# A nanobody against 6-carboxy-5,6,7,8-tetrahydropterin synthase

The covered surface of this Poribacteria enzyme centred on a helix bearing methionine, aromatic and small polar side chains, bordered by polar loops and a patch of strand. Structures and binding outcomes here all came from computation, not experiment.

Target sequence: MSFLTFIFRFSWNYKERTLKTTVLVPFEFYASYSLSIRETSHTHHWTLKLFVTGIPRNGMVIDILKLREITNPHIERIANTYLNENEVLDQRQAENPTCEMLCMYFFSHVAPQLEGYDVELSGVEVEIREPEGNEWGSARLEVD

Starting nanobody: EVQLVESGGGLVQAGGSLRLSCVASGIDLDEAAIAWYRQPPGNERDWVATIVLLFDSYADSVKGRFTVSRDNAKNTLYLQMNSLEPEDTATYYCWDILRPIWGQGTLVTVSS

Folding the sequences together gives this model.
């Protein structure tokens, strides 16, 4: 019935002769967040996952310690803050620090700092959970 | 074929302003992730700013002085540079993060 999905799966990636590896590097932090207006502060647990794709050189796509060195300052600027009023996330056209907005925040800071490593930040995933575990959401920014 | 062309560089005195342009062809800027970089003379390229979708981010050294903006009708990104300092002297590049294509750059010289 709907084979259009398979037609788009001729992606140019299948024709390359090189093997690539994606390294997944996870991070965790706590920060407060609310959906509409500022209320009593509610701390949430956040997970960030970076997906870095490349051809391994000397057995590595990228030095994971270097990736953490690049990424940690951007986590530190938002960790333990109220995200709705954090200036580093302040965008004139954006109202709420959603998982989607955090994906763009991390991509916009990390991706340019990978220039020169011959790798691609192929994905960023952000997940939010209540400390008690009942409510959660996630978003993934993907480079196709 | 995707192509990015920078322009608007020149000589300016400290405290002055310039606006750089990055004209894109072959891509739709609404779907692009574009970064501005600069390469000071004799040094490595430094990240300056990124625009991805509706999110713009800045290096600490330029935050509050530089602003990115977009004119979709002209398929052009702008880098507005205010309160320029001699340390801002560099060749400025726009770069498509999703397709690693560099332009030729535009030279900005800030005299004291």

The nanobody's CDR2 lay along the target helix from Met101 to His109 and reached the loop around target Gln91. CDR3 met target Phe107, Ala111, Glu115 and Val143, while the framework covered target Pro112. Each variant carried one or more binder swaps, made on the best design so far, called the incumbent.

## 1. Phe55→Leu

Incorporating Phe55→Leu was predicted to reduce affinity sharply. In CDR2, Phe55 had nestled among target Leu89, Gln91, Met101, Met104 and Tyr105. The leucine variant could not be placed reliably, suggesting that this pocket needed the size or flat face of a ring.

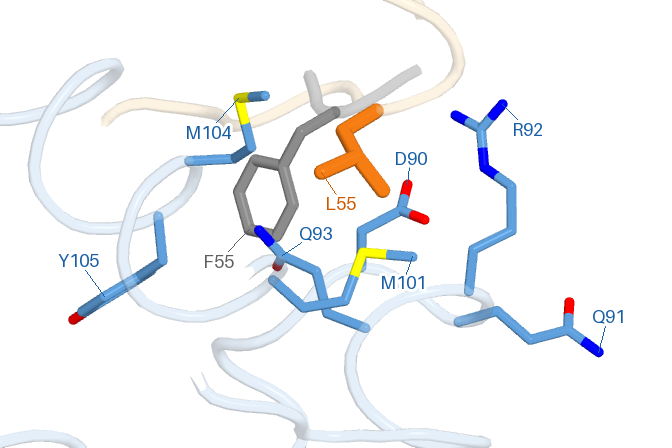
Phe55→Leu is shown with the old side chain gray, the new one orange, and target residues, including Met101, Met104 and Tyr105, blue. In every panel, a dashed line is a polar contact in that particular model; only those that persist from model to model count as bonds in the text.

## 2. Phe55→Tyr

With Phe55→Tyr in place, the binder fell far below the incumbent in predicted binding. Tyrosine kept the ring that had met target Met101, Met104 and Tyr105, yet no dependable binding arrangement emerged. The added hydroxyl may have been hard to accommodate in this sequence background.

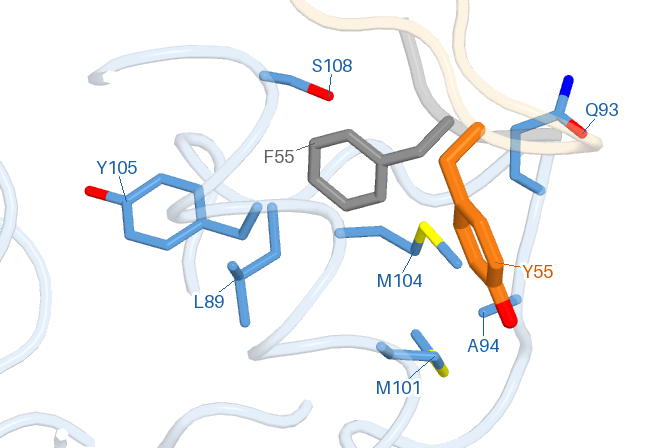
Phe55→Tyr is shown near target Leu89, Met101, Met104 and Tyr105.

## 3. Thr50→Gln/Trp95→Asn/Leu98→Thr

Variant Thr50→Gln/Trp95→Asn/Leu98→Thr was modelled as a severely compromised binder. Thr50 in CDR2 had hydrogen-bonded to the backbone of target Ser108, while Trp95 and Leu98 in CDR3 had rested against target Glu115 and Val143, respectively. The variant's placement was uncertain, and no single swap could be blamed.

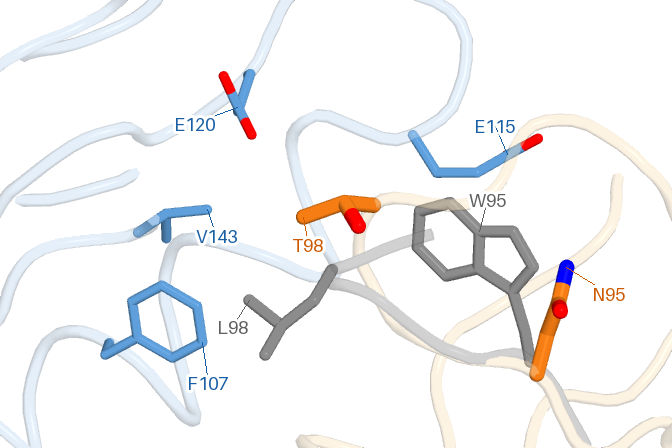
Trp95→Asn and Leu98→Thr are overlaid on the earlier design's pose, near target Glu115 and Val143.

## 4. Ile97→Trp

The binder with Ile97→Trp was predicted to underperform the incumbent by a wide margin. Ile97 in CDR3 had fitted against target Phe107 and Ala111. Tryptophan yielded no convincing complex, probably because its indole was too bulky for that hydrophobic patch.

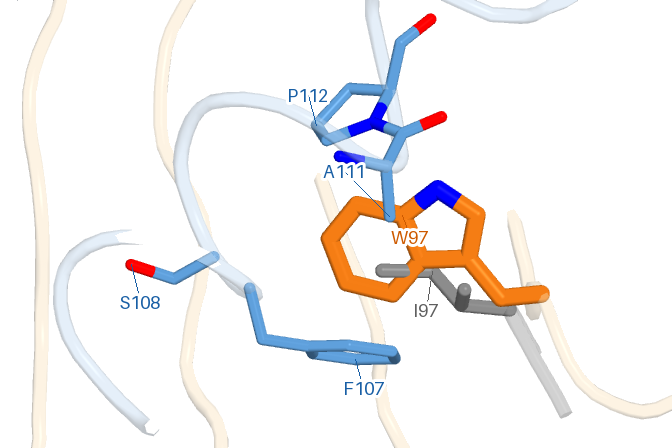
Ile97→Trp is shown beside target Phe107, Ala111 and Pro112.

## 5. Thr50→Met

In computed binding, the Thr50→Met variant was heavily impaired. Binder Thr50 had sat against target Ser108 and bonded to its backbone. Methionine is longer and lacks the hydroxyl, and either difference could explain why the variant found no settled position.

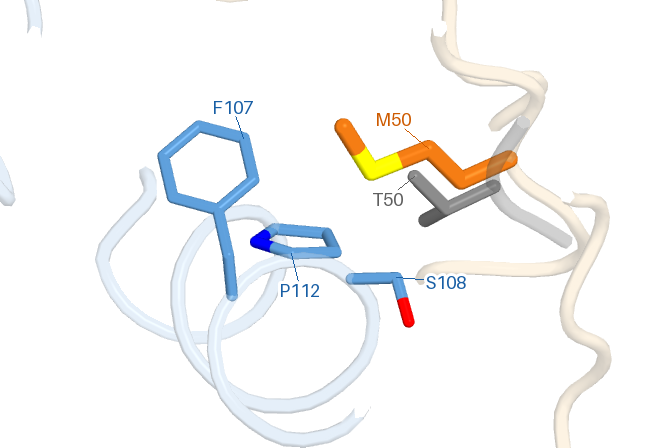
Thr50→Met is shown with target Phe107, Ser108 and Pro112.

## 6. Glu31→Arg/Val52→Ile/Leu54→Asp

The Glu31→Arg/Val52→Ile/Leu54→Asp swaps greatly compromised predicted affinity, leaving the starting design as incumbent. Glu31 in CDR1 had made no lasting contact. In CDR2, Val52 had touched target Met104, Phe107 and Ser108, and Leu54 had met target Gln93 through packing and a backbone hydrogen bond. No reliable complex emerged. Crowding at binder position 52 was plausible, but was not isolated.

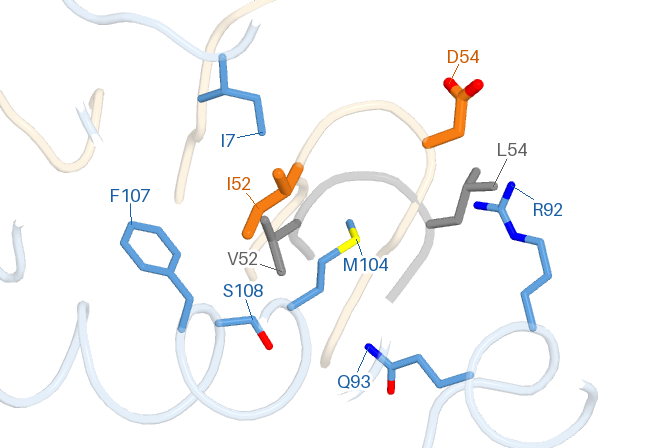
Val52→Ile and Leu54→Asp are shown near target Gln93, Met104, Phe107 and Ser108.

## 7. Asp56→Val

Incorporating Asp56→Val boosted predicted affinity, and this variant became the incumbent. Both residues at this CDR2 position hydrogen-bonded to target Gln91 through their own backbone, so the contacts did not explain the gain. Removing a negative charge near a loop containing target Glu87 and Asp90 may have helped.

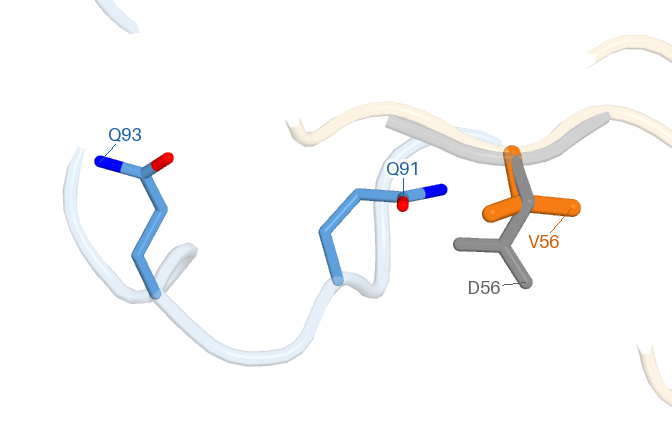
Asp56→Val is shown beside target Gln91 and Gln93.

## 8. Thr50→Gln

With Thr50→Gln in place, the binder was computed to trail far behind the incumbent. Threonine's close fit to target Ser108 gave way to an uncertain placement. Glutamine can form hydrogen bonds, so polarity alone seemed insufficient here, and threonine's short reach probably mattered.

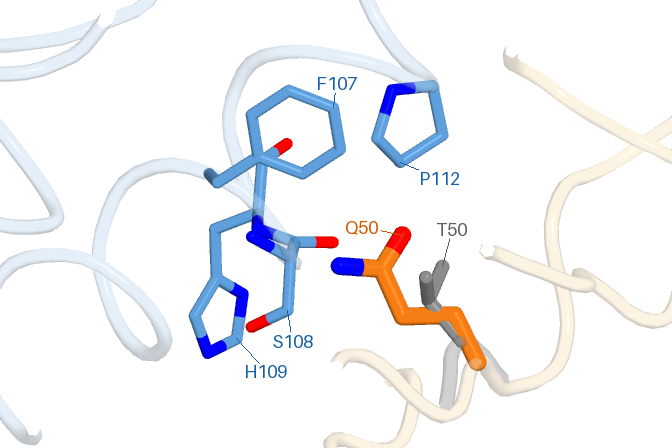
Thr50→Gln is overlaid on the earlier design's pose, near target Ser108, His109 and Pro112.

## 9. Pro100→Lys

Variant Pro100→Lys behaved as an improved binder in the predictions and became the incumbent, retaining Val56. Pro100 in CDR3 had no persistent target contact, and lysine only grazed target Val119. So light a touch hardly explained the gain. A freer backbone, or positive charge near target Asp118 and Glu120, may have contributed.

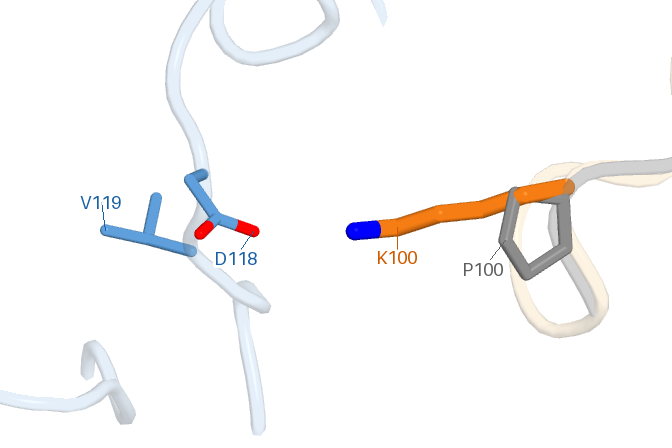
Pro100→Lys is shown beside target Asp118 and Val119.

## 10. Val52→Leu

The binder with Val52→Leu greatly underperformed the incumbent in modelled binding. Valine had contacted target Phe107 and Ser108, whereas leucine met Met104 and Phe107. Binder Phe55 also shifted from target Leu89 and Gln91 to Asp90 and Gln93, and binder Val56 lost its backbone bond to Gln91. A little extra bulk apparently disturbed the seating of CDR2.

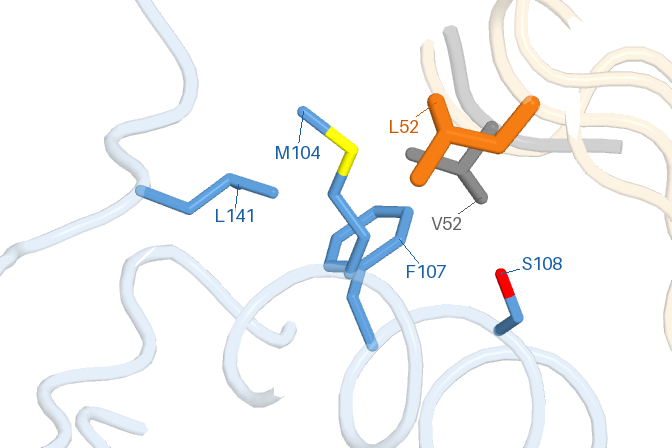
Val52→Leu is shown with target Met104, Phe107, Ser108 and Leu141.

## 11. Val52→Lys/Leu53→Ile/Val56→His

Predicted binding of the Val52→Lys/Leu53→Ile/Val56→His variant was severely impaired. In the incumbent, Val52 had met target Phe107 and Ser108, Leu53 had touched target Met104, and Val56 had bonded to target Gln91. The variant could not be positioned with confidence. Burying a long, charged lysine was a likely cause, though the swaps were not separated.

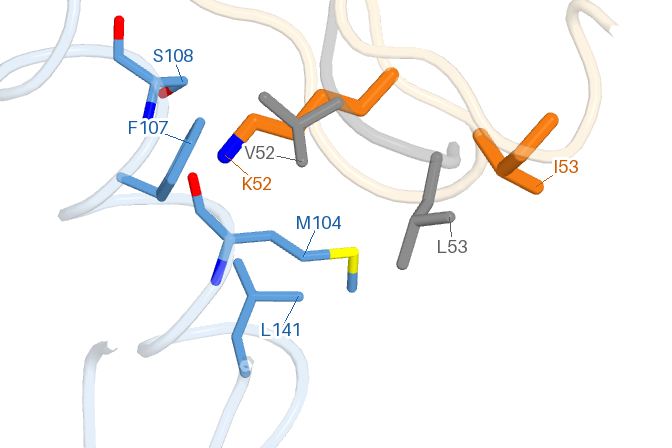
Val52→Lys and Leu53→Ile are overlaid on the earlier design's pose, near target Met104, Phe107 and Ser108.

## 12. Ser57→Arg

The Ser57→Arg swap strongly compromised computed affinity. Ser57 in CDR2 had hydrogen-bonded to target Ser108 and His109 while lying against the histidine. Arginine gave no trustworthy complex, suggesting too little room for a large charged group so near the helix.

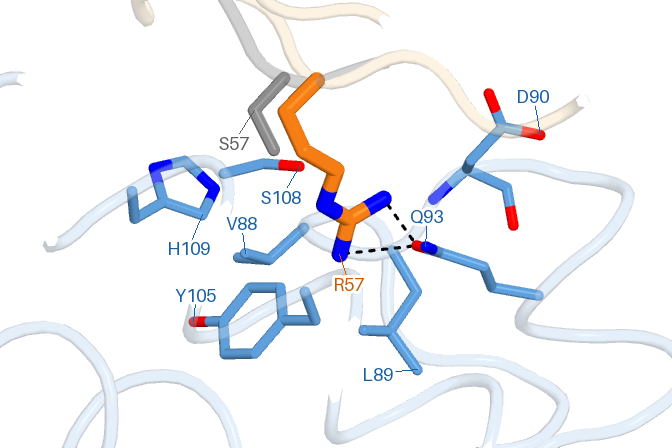
Ser57→Arg is shown near target Tyr105, Ser108 and His109.

## 13. Phe55→Tyr

Incorporating Phe55→Tyr, now alongside Val56 and Lys100, left predicted affinity about the same, and the incumbent stayed. The ring kept target Met101, Met104 and Tyr105 but exchanged Leu89 and Gln91 for Asp90, hydrogen-bonding to its backbone. Binder Val56 moved its backbone bond from target Gln91 to Asp90, while binder Leu54 and Lys63 gained bonds to target Arg92 and Val88, respectively. The contrast with variant 2 suggested that tolerance for tyrosine depended on the rest of the binder.

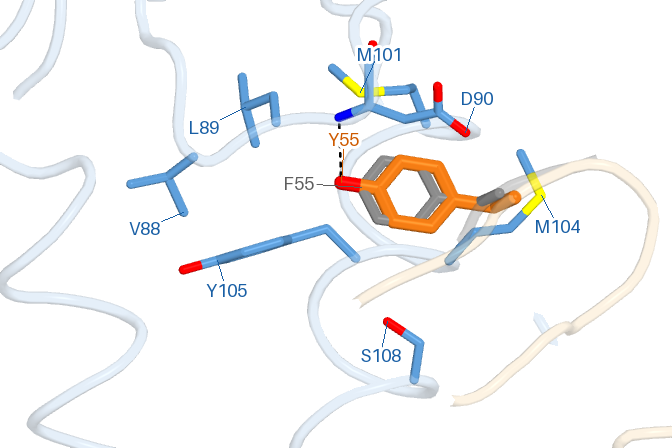
Phe55→Tyr is shown with target Asp90, Met101, Met104 and Tyr105.

## 14. Leu53→Tyr/Leu54→Asp/Phe55→Tyr

With Leu53→Tyr/Leu54→Asp/Phe55→Tyr in place, the binder was predicted to outperform the incumbent and replaced it. Tyr53 preserved leucine's contact with target Met104. Leu54 had only brushed target Gln91 and Met104, whereas Asp54 bonded through its backbone to target Arg92 and Gln93. Tyr55 kept the helix contacts, and both it and Val56 again bonded to target Asp90, as Lys63 did to target Val88.

Since Tyr55 alone had been neutral on this incumbent, the gain probably required one or both neighbouring swaps. Aspartate may have suited the polar loop around target Arg92 better than leucine did.

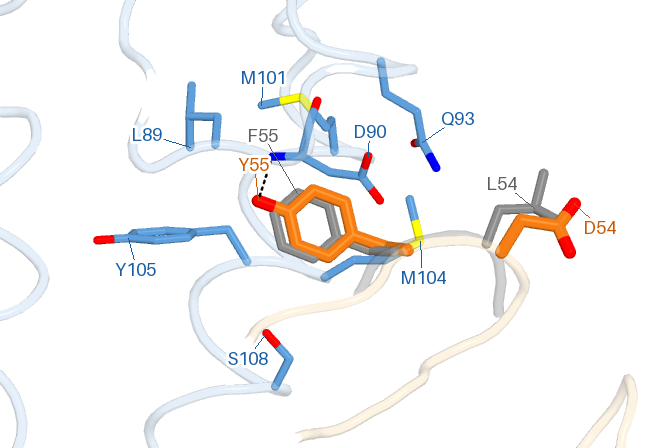
Leu54→Asp and Phe55→Tyr are shown near target Asp90, Gln93, Met104 and Tyr105.

## 15. Ser57→Ala

Variant Ser57→Ala was modelled as roughly equivalent to the incumbent and was not kept. Alanine still lay against target His109 but lost serine's hydrogen bonds. Binder Asp54 and Tyr55 gained packing with target Gln93 and Ser108, while binder Lys63 lost its bond to target Val88. Small size seemed more important than the hydroxyl.

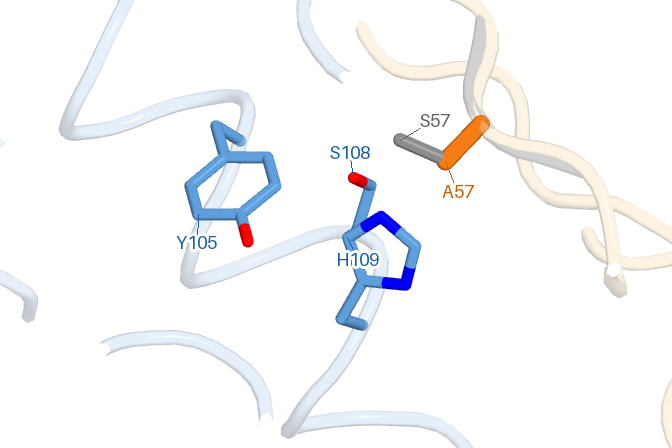
Ser57→Ala is shown beside target Tyr105, Ser108 and His109.

## 16. Ala33→Thr

The binder with Ala33→Thr approximately matched the incumbent in predicted binding and was not adopted. Either residue at this CDR1 position touched target Phe107, while binder Val52 traded that target residue for Met104. The added bulk appeared to redistribute packing without improving it.

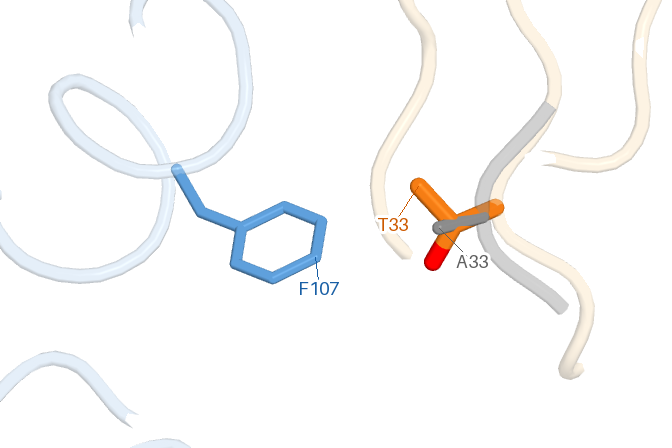
Ala33→Thr is shown beside target Phe107.

## The resulting design and what the target favored

Variant 14 was the best overall, carrying Leu53→Tyr/Leu54→Asp/Phe55→Tyr/Asp56→Val/Pro100→Lys. Its predicted binding was far better than the starting design's, and its interface was modelled with confidence.

Final nanobody: EVQLVESGGGLVQAGGSLRLSCVASGIDLDEAAIAWYRQPPGNERDWVATIVYDYVSYADSVKGRFTVSRDNAKNTLYLQMNSLEPEDTATYYCWDILRKIWGQGTLVTVSS

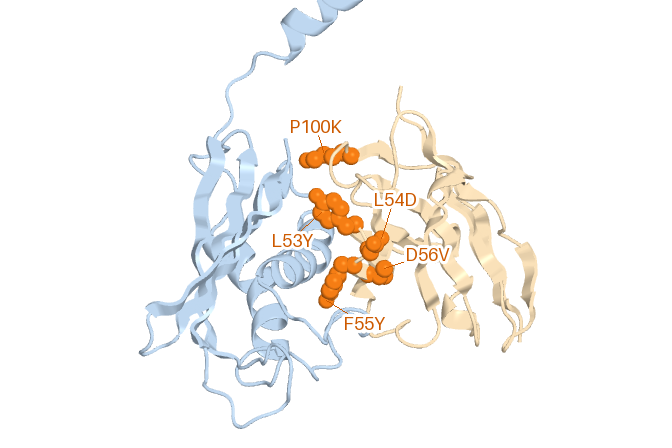
The final complex is shown with the target pale blue, the binder pale orange, and side chains that differ from the start as orange spheres.

The predictions favored compact binder residues against the target helix: threonine at 50 to reach the Ser108 backbone, valine at 52 beside Phe107, and serine or alanine at 57 against His109. They also favored an aromatic ring at binder position 55 among target Met101, Met104 and Tyr105, with tyrosine acceptable only in some backgrounds. Binder Ile97 covered target Phe107 and Ala111. Framework Tyr37 and Trp47 held target Pro112, and framework Asp60 formed a salt bridge with target Arg77, though these were never varied.

Predicted gains came mainly beside the target's loops, with valine at binder position 56, the Tyr53/Asp54/Tyr55 combination, and Lys100, which bonded to the backbone of target Val119 in the final model. The predictions favored keeping those changes while avoiding leucine at 55, tryptophan at 97, and longer side chains at 50, 52 and 57.